# Mutational analysis of a minibinder against a bacterial NIPSNAP domain-containing protein

The binder covered a surface of a bacterial NIPSNAP domain-containing protein formed by a helical segment, a β-strand and adjoining loops. The starting design, a 66-residue minibinder, met this surface with its second and third helices. All structures and changes in binding described here were computed, and none was observed experimentally.

Target sequence: MGSQFFLVHHYVKPGMAGQWWQKTGELMSDQSAMGKYVQDCMNLGFYNHSFMPVAQEGPMFCVWEAKEGISEADFQDFIDGPMGPNWGMSALNNNISKINLELTGGQAPYERKL

Starting binder sequence: SEEARRLLRQIKELAGRAIATTDPRERQDLLIAAMALSFNVFQEVGDPEVLAEVGAALKRAIEASQ

Predicted complex (target, then binder):
Amino acid sequence: MGSQFFLVHHYVKPGMAGQWWQKTGELMSDQSAMGKYVQDCMNLGFYNHSFMPVAQEGPMFCVWEAKEGISEADFQDFIDGPMGPNWGMSALNNNISKINLELTGGQAPYERKL
Amino acid sequence: SEEARRLLRQIKELAGRAIATTDPRERQDLLIAAMALSFNVFQEVGDPEVLAEVGAALKRAIEASQ
């Protein structure tokens, strides 16, 4: 048993890419704000391991870790909610897939942080 | 770490190219690339000095684009 991993497929809503990338740049250029975001997510039981944008208009992919005991429904609520990567705007539709570690021989895709 | 420092150098290069270019589309693409790499560094590196340097590089490039 241990933390779980989710693949997130982010779809950028029509017309929202500019605002989303602008807000993303504001957050990432502020080291204190980004550090707080990472810490706040970890305090809730979530950790982002990777961010893989395919295009400015999307799609974008992430791998997230969720603490042991967090359900798929709880993770969906997090990723869609105010602490998720929407940055407080309704910019992304988020499709989640739980990574099945039985199919990987128990091997986590990243070193666990939670 | 050495990997974190390598990524930081790549981020600084992308940010520097974004500052230098006169093509608005190229500048946007370079800023997005720099931000994508920076996000992964923020998630994988706990070194506050590296994180501060990433933030500063992005801030300079964003401000130069205004």
């Amino acid at each position: 048993m241990g933390s779980q991993f989710f693949l997130v497929h982010h779809y950028v809503k029509p017309g929202m890419a500019g605002q989303w990338w602008q807000k993303t740049g504001e957050l990432m250029s502020d080291q204190s704000a980004m550090g707080k975001y990472v810490q706040d997510c970890m305090n809730l039981g979530f950790y982002n391991h990777s961010f893989m944008p395919v295009a400015q208009e999307g799609p974008m992919f992430c791998v997230w870790e969720a603490k042991e005991g967090i359900s798929e429904a709880d993770f969906q609520d997090f990723i869609d909610g105010p602490m998720g990567p929407n940055w407080g705007m309704s910019a992304l539709n988020n499709n989640i897939s739980k990574i099945n570690l039985e199919l990987t021989g128990g091997q986590a895709p990243y070193e666990r942080k939670l | 770490s050495e990997e974190a420092r390598r990524l930081l150098r790549q981020i600084k290069e992308l940010a520097g190219r974004a500052i230098a270019t006169t093509d608005p589309r190229e500048r946007q693409d370079l800023l997005i690339a720099a931000m994508a790499l920076s996000f992964n560094v923020f998630q994988e590196v706990g070194d506050p000095e590296v994180l501060a340097e990433v933030g500063a590089a992005l801030k300079r490039a964003i401000e130069a684009s205004q």

A script chose the mutations, all of them in the binder. Each variant was built on and compared with the current lead, meaning the best design up to that point.

## Variant 1

According to the prediction, the p.Leu51Lys variant bound the target better than the starting design. Like leucine, this helix 3 lysine packed against target Gln31, perhaps suiting that polar neighbour with its charged tip. Binder Ala52 gained a backbone hydrogen bond to Gln31, although binder Phe42 lost touch with it. Binder Phe39 moved from target Met28 and Met34 to His49 and Ser50. The mutation was carried forward.

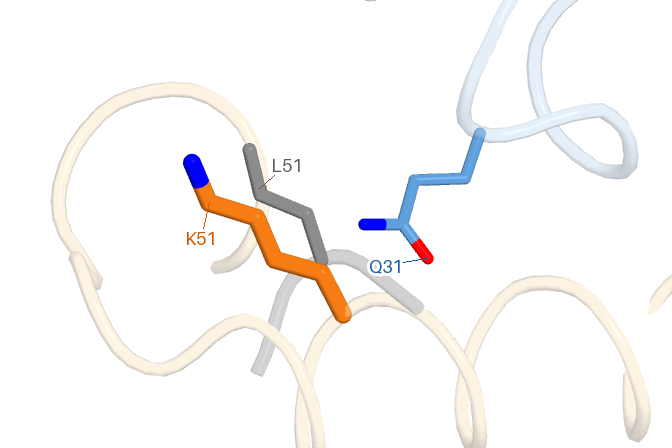
The p.Leu51Lys mutation beside target Gln31, with the old side chain gray, the new one orange and target residues blue. These views use one predicted model apiece and draw its polar contacts as dashes; the text goes by what most predictions agree on, which may be fewer bonds.

## Variant 2

Next to the current lead, the variant with p.Gly55Ala and p.Ile62Val was predicted to bind better. In helix 3, Gly55 had only grazed the target, whereas alanine packed on target Ser29, as did binder Lys59. Val62 preserved the contact with target Gly25, while binder Lys51 and Ala52 released target Gln31. Alanine may have filled a small gap and steadied the helix, but its contribution was not isolated. Both mutations were retained.

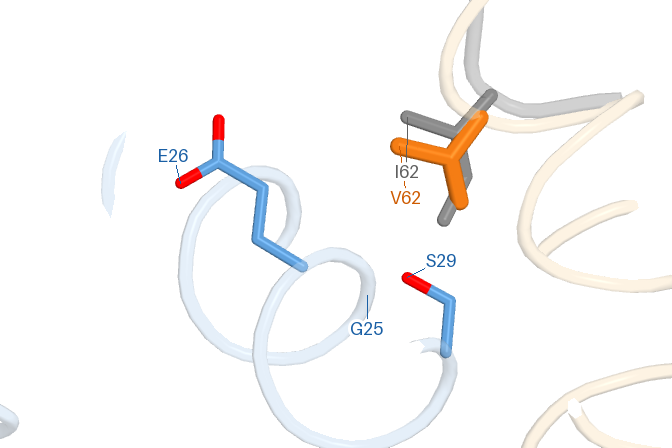
The p.Ile62Val mutation near target Gly25, Glu26 and Ser29.

## Variant 3

The binder bearing p.Pro48Gln and p.Leu58Ile was modelled to engage the target more tightly than the current lead. Proline, which lacks a backbone NH, had scarcely reached target Gln31; glutamine hydrogen-bonded to it through both backbone and side chain. Ile58 kept target Met28 but gave up Ser29. Binder Lys51 returned to target Gln31, and binder Gln43 traded a hydrogen bond to target Tyr47 for packing on Val38. Both mutations were carried forward.

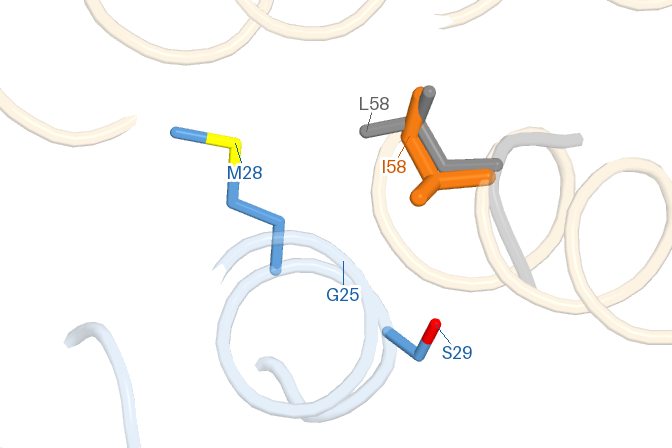
The p.Leu58Ile mutation near target Gly25, Met28 and Ser29.

## Variant 4

For p.Phe39Tyr with p.Val62Asn, predicted binding went down. In helix 2, Tyr39 still packed on target Asn48 and Phe51, added a hydrogen bond to Asn48, and exchanged Ser50 for Met28 and Met34. Asn62 only brushed target Gly25, against which valine had packed, and binder Gln43 lost its bond to the target Asn48 backbone. Either new polar group may have been costly to shield from water. The variant was dropped.

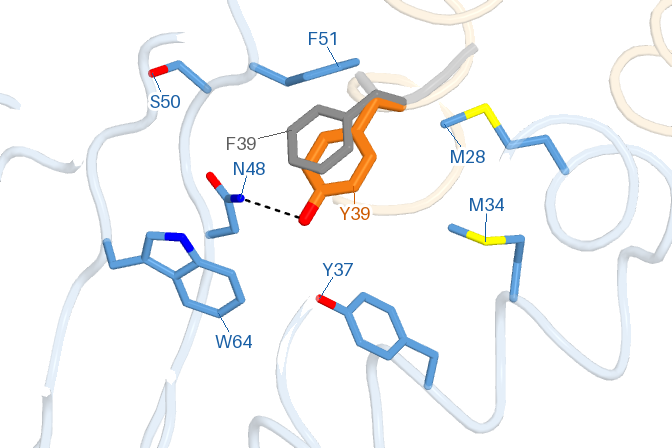
The p.Phe39Tyr mutation among target residues including Met28, Met34, Asn48, Ser50 and Phe51.

## Variant 5

The prediction had the variant with p.Ala52Tyr and p.Lys59Gly binding far worse than the current lead. Ala52 had lain at the edge of target Gln31, and Lys59 had packed on target Ser29. The variant could not be placed reliably on the target, leaving its contacts unknown. Crowding by tyrosine and loosening of helix 3 by glycine were both plausible. Neither mutation was kept.

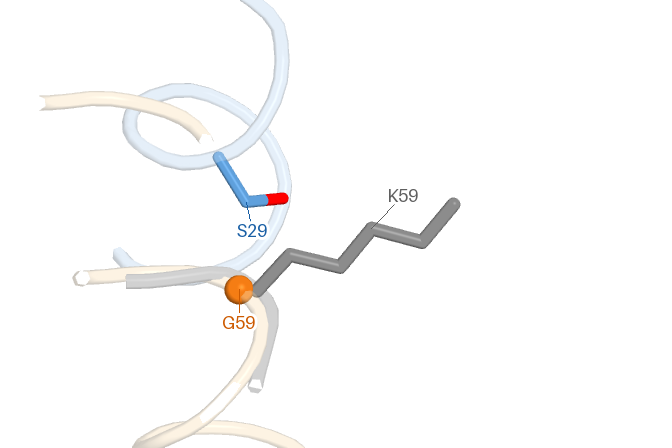
The p.Lys59Gly mutation beside target Ser29.

## Variant 6

Relative to the current lead, the p.Ile32Tyr variant was predicted to bind far worse. Isoleucine, in helix 2, had packed among target Trp21, Pro53 and Gln56; tyrosine lost Pro53. Further along, binder Gln43 lost target Val38 and its bond to the Asn48 backbone, despite gains such as a bond from binder Gln28 to target Gln56. This single mutation suggested a site closely matched to isoleucine's compact, nonpolar shape. Ile32 was retained.

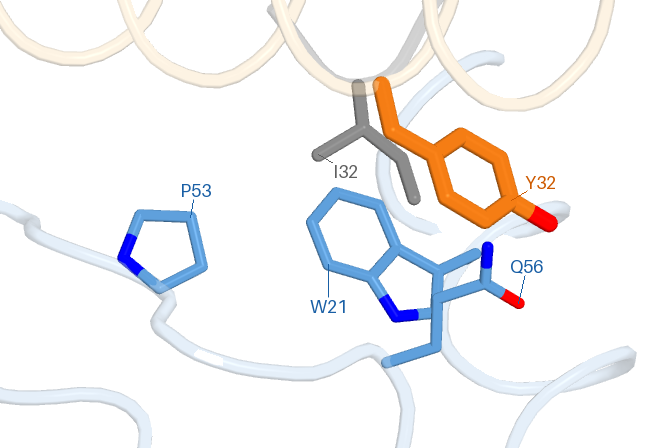
The p.Ile32Tyr mutation near target Trp21, Pro53 and Gln56.

## Variant 7

The binder carrying p.Ala36Arg and p.Lys59Tyr was expected to engage the target far less tightly than the current lead. Ala36 had rested on target Pro53, and Lys59 on target Ser29. No dependable binding geometry emerged. A long, charged arginine may not have fitted where a methyl group had sufficed, although the tyrosine could also have been responsible. Both were discarded.

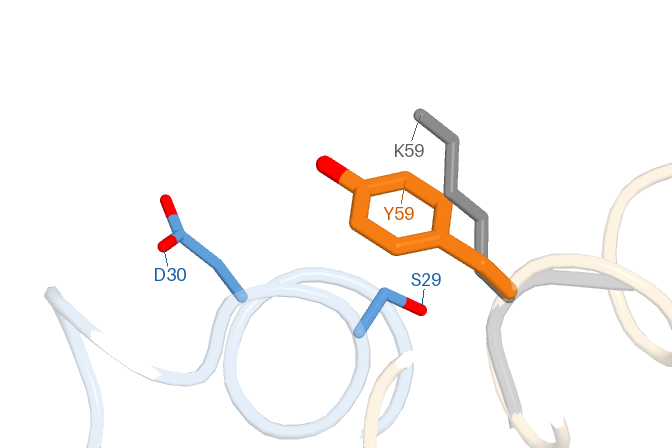
The p.Lys59Tyr mutation near target Ser29 and Asp30, with the variant superimposed on the earlier design's pose.

## Variant 8

With p.Ile32Asn and p.Met35Asn, computed binding fell sharply. Ile32 had contacted target Trp21, Pro53 and Gln56, and Met35 had contacted target Trp21, Gly25 and Met28. The variant's position on the target was too uncertain to interpret. Short polar amides probably made poor substitutes for the hydrophobic side chains covering the tryptophan. The current lead stood.

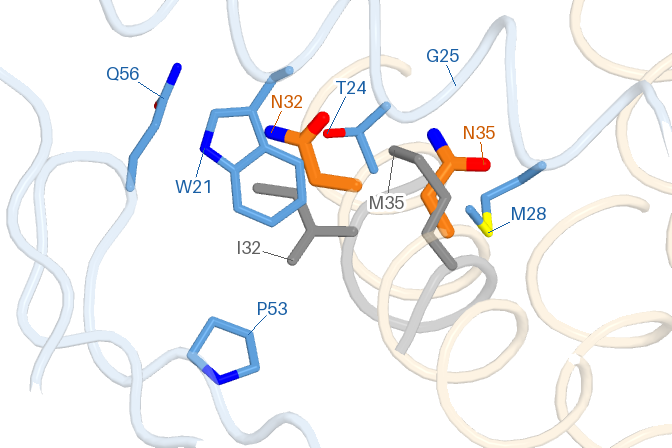
The p.Ile32Asn and p.Met35Asn mutations near target Trp21, Met28, Pro53 and Gln56.

## Variant 9

According to the prediction, the variant with p.Ser38Ala and p.Ala52Gly bound better than the current lead. Before and after, binder position 38 only skimmed target Met28, and position 52 only skimmed target Gln31. The gains lay elsewhere: the backbone of binder Arg25 and the side chain of binder Asp29 formed hydrogen bonds to target Gln56. The smaller side chains may have let the binder settle differently, but their own contacts did not explain the result. Both were carried forward.

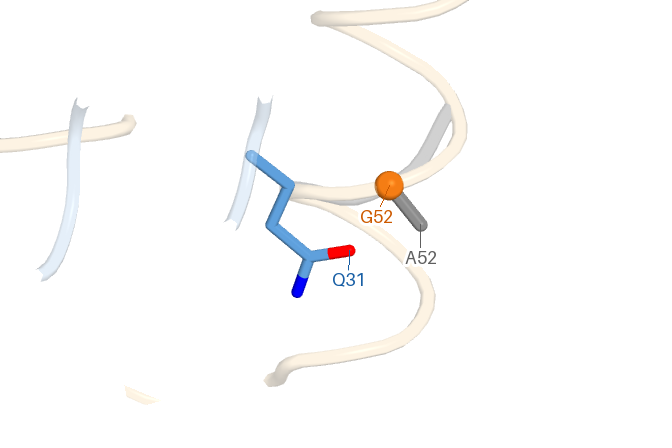
The p.Ala52Gly mutation beside target Gln31.

## Variant 10

The p.Asn40Lys variant and the current lead were predicted to bind about equally well. Asn40, in helix 2, had hydrogen-bonded to the backbone of target Phe51 in the starting design, but by now had no persistent contact; nor did lysine. Binder Phe39 shifted from target His49 and Ser50 to Met28, and binder Ala36 reached target Phe51, with no evident net effect. The mutation was not adopted.

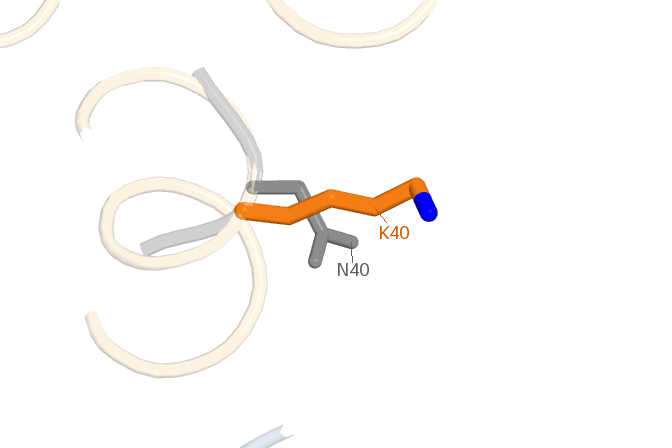
The p.Asn40Lys mutation, with no target residue close enough to be drawn.

## Variant 11

The binder bearing p.Lys12Glu and p.Asn40Lys was modelled to engage the target about as tightly as the current lead. Neither position made lasting contact with the target before or after, and binder Phe39 exchanged target His49 for Met28. The charge reversal in helix 1 was presumably too remote to matter. The current lead was unchanged.

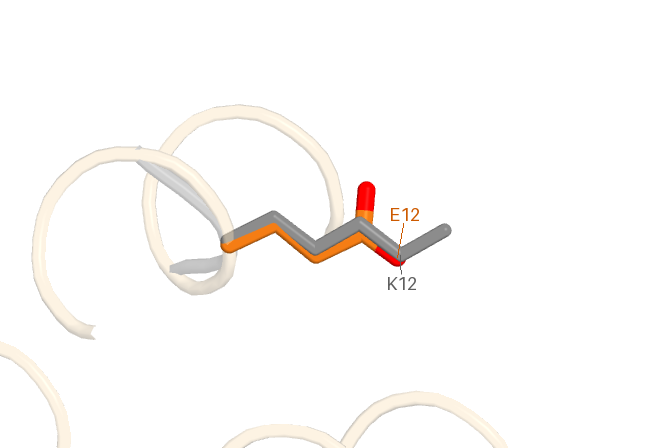
The p.Lys12Glu mutation, with no target residue near enough to be shown.

## Variant 12

For p.Arg25Glu with p.Ile58Val, the computed call was weaker binding. Glu25, in helix 2, lacked arginine's backbone bond to target Gln56, and the bond from binder Asp29 to Gln56 also disappeared. Because glutamate has the same backbone atoms, this suggested a shift in position. Val58 still packed on target Met28, though with a smaller side chain. The two effects could not be separated, and neither mutation was kept.

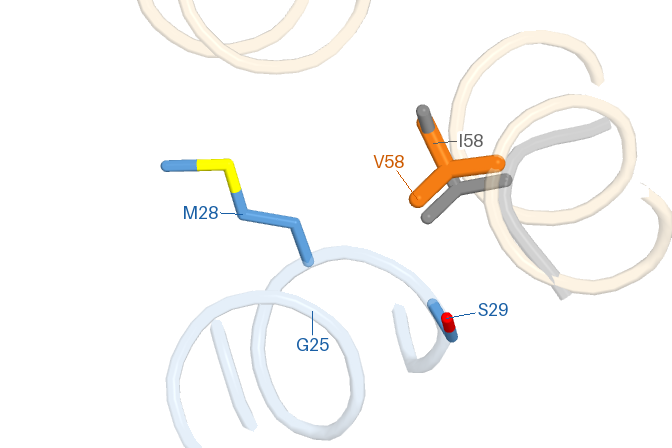
The p.Ile58Val mutation near target Gly25, Met28 and Ser29.

## Variant 13

By the prediction, the variant with p.Met35Gln and p.Val62Tyr bound far worse than the current lead. Gln35 kept target Trp21 and hydrogen-bonded to the Gly25 backbone, but lost methionine's packing on target Thr24 and Met28. Tyr62, like valine, lay against Gly25. Binder Arg25 and Asp29 lost their bonds to target Gln56. Reduced hydrophobic packing at 35, extra bulk at 62, or both could have been responsible. The variant was discarded.

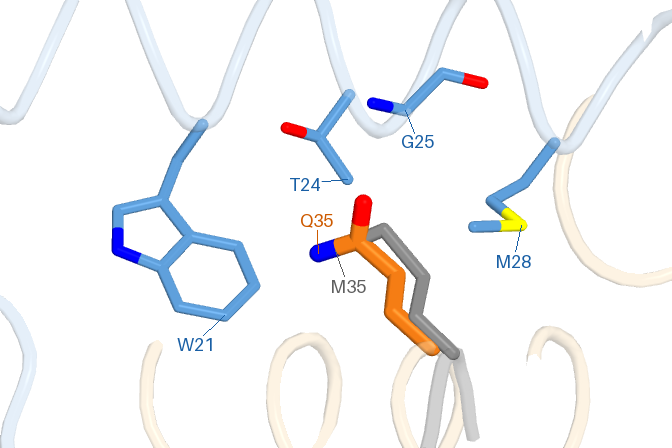
The p.Met35Gln mutation near target Trp21, Thr24, Gly25 and Met28.

## Variant 14

Next to the current lead, the p.Lys59Glu variant was predicted to bind worse. Both side chains packed on target Ser29, and binder Phe39 shifted as it had without penalty in variant 10, so the contacts offered little explanation. One possibility was that negative charge was unwelcome near target Glu26 and Asp30. Lys59 was retained.

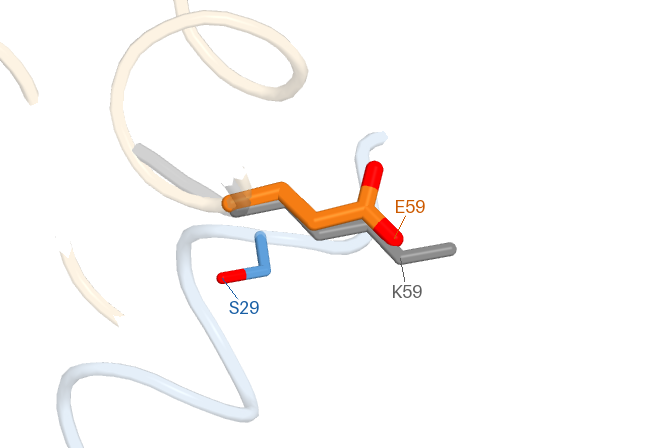
The p.Lys59Glu mutation beside target Ser29.

## Variant 15

The binder carrying p.Ile32Met and p.Phe39Glu was computed to engage the target far less tightly than the current lead. Met32 kept isoleucine's partners and added target Ala55. Glu39 kept target Phe51 and reached Met28, but lost the ring's packing along Asn48, His49 and Ser50. Hydrogen bonds to target Gln56 and the Asn48 backbone also vanished. A carboxylate between nonpolar residues was a likely liability, although methionine may have contributed. Neither was kept.

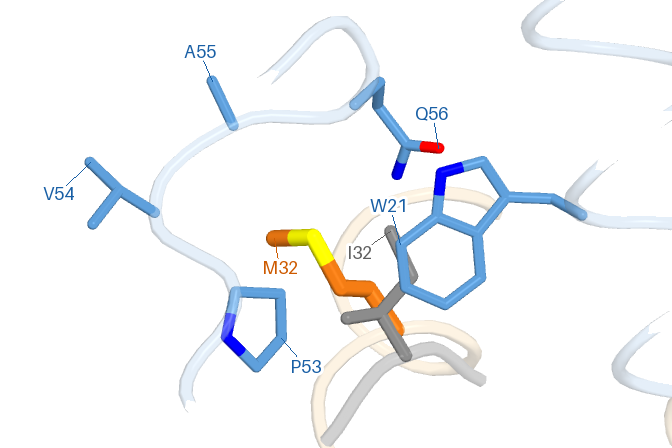
The p.Ile32Met mutation near target Trp21, Pro53, Ala55 and Gln56.

## Variant 16

With p.Arg25Asn and p.Ala55Glu, predicted binding declined. Asn25 lacked arginine's backbone bond to target Gln56, and binder Asp29 lost its bond too. Glu55 kept alanine's packing on target Ser29 and Gln31 and bonded to the Gln31 backbone, but it also pressed against the like-charged target Asp30. Repulsion there, or the loss at Gln56, may have outweighed the added contacts. The variant was dropped.

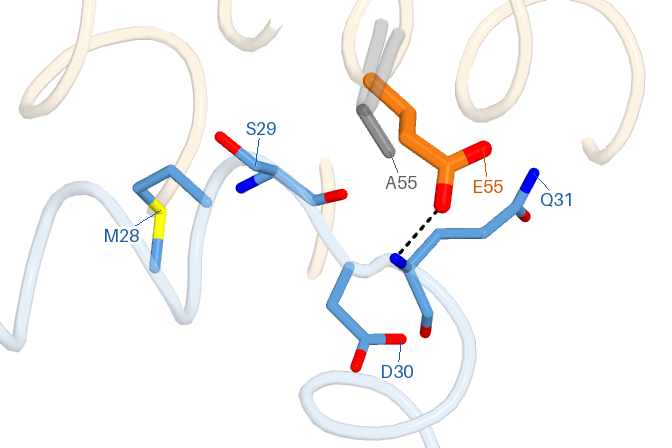
The p.Ala55Glu mutation near target Met28, Ser29, Asp30 and Gln31.

## Variant 17

According to the prediction, the variant with p.Ala55Val and p.Ile58Leu bound far worse than the current lead. Ala55 had sat against target Ser29 and Gln31, and Ile58 against target Met28. The variant yielded no trustworthy arrangement on the target. Either change in branching could have disturbed the fit of helix 3, and the pair was not carried forward.

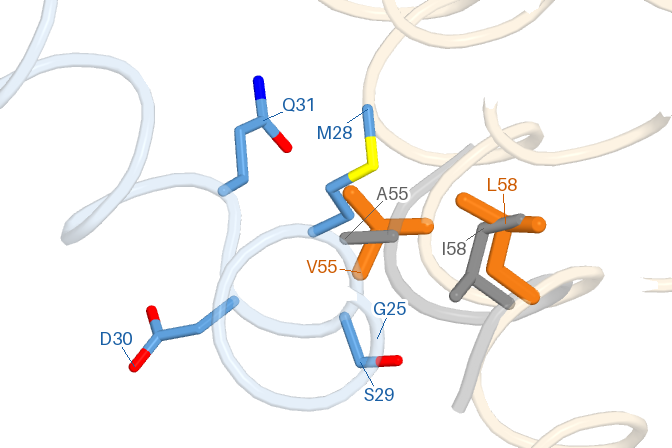
The p.Ala55Val and p.Ile58Leu mutations near target Gly25, Met28, Ser29, Asp30 and Gln31.

## Variant 18

Compared with the current lead, the variant with p.Ile32Thr and p.Gly52His was predicted to bind far worse. Thr32 kept target Trp21 and Pro53, and replaced packing on Gln56 with a hydrogen bond, while binder Arg25 and Asp29 lost their bonds to that residue. His52, like glycine, hardly met target Gln31. Threonine may have offered too little nonpolar surface, but an effect of histidine could not be excluded. Both were discarded.

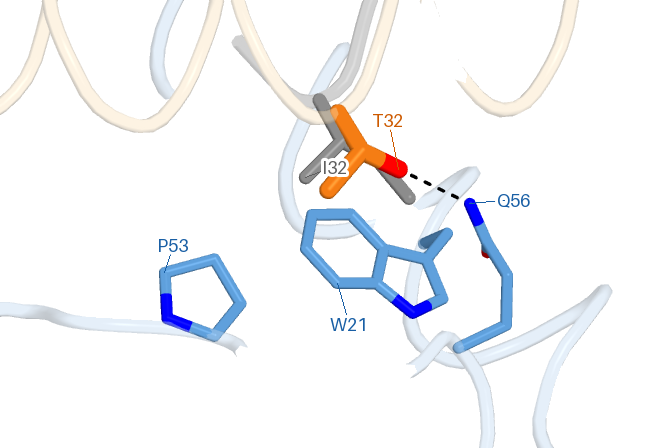
The p.Ile32Thr mutation near target Trp21, Pro53 and Gln56.

## Variant 19

The binder bearing p.Ile58Leu alone was modelled to engage the target about as tightly as the current lead. Leucine kept target Met28 and added Ser29, while binder Met35 gained target Gly25 and binder Gln43 lost target Val38. This tolerance implicated Val55 in the outcome of variant 17, presumably through crowding. It also suggested that Gln48 had driven the gain in variant 3, although the background differed. Ile58 was retained.

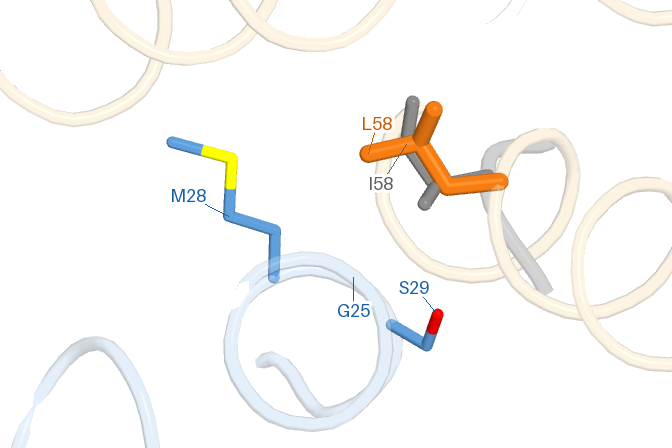
The p.Ile58Leu mutation near target Gly25, Met28 and Ser29.

## The final design and the target's preferences

Variant 9 was the best design overall, carrying p.Ser38Ala, p.Pro48Gln, p.Leu51Lys, p.Ala52Gly, p.Gly55Ala, p.Leu58Ile and p.Ile62Val. It was predicted to bind far better than the starting design, with a confidently modelled interface.

Final binder sequence: SEEARRLLRQIKELAGRAIATTDPRERQDLLIAAMALAFNVFQEVGDQEVKGEVAAAIKRAVEASQ

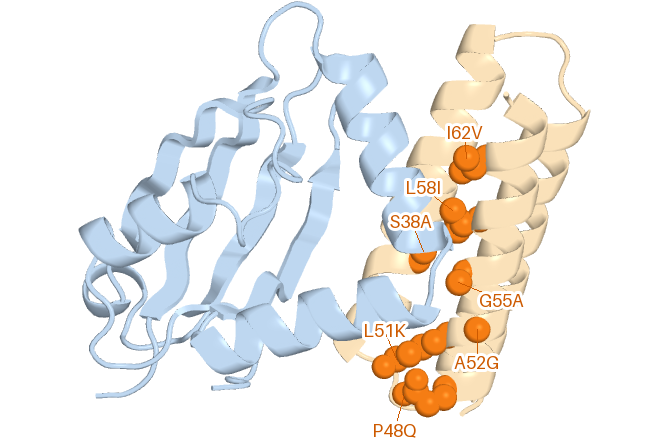
The final complex, with the target pale blue, the binder pale orange and side chains differing from the start shown as orange spheres.

The predictions favored a nonpolar core on binder helix 2: Ile32 against target Trp21 and Pro53, Met35 against Trp21 and Met28, a small Ala36 on Pro53, and Phe39 along the strand from Asn48 to Phe51. Binder Phe42, never varied, covered target Met28 and Met34. Hydrogen bonds flanked this core, from binder Arg25 and Asp29 to target Gln56, and from binder Gln43 to target Tyr47 and Asn48.

On binder helix 3, they favored polar Gln48 and Lys51 at target Gln31, and small residues at binder positions 52 and 55. Binder position 58 took isoleucine or leucine against target Met28, with Lys59 at target Ser29 and a compact Val62 over target Gly25. Binder positions 12 and 40 tolerated the changes tried.

The predictions disfavored replacing binder Ile32, making the core polar, enlarging binder positions 36, 52, 55 or 62, and placing acidic side chains near target Ser29 and Asp30. Much of this evidence came from paired mutations; the clearest cases were against tyrosine at binder position 32, valine at 55 and glutamate at 59.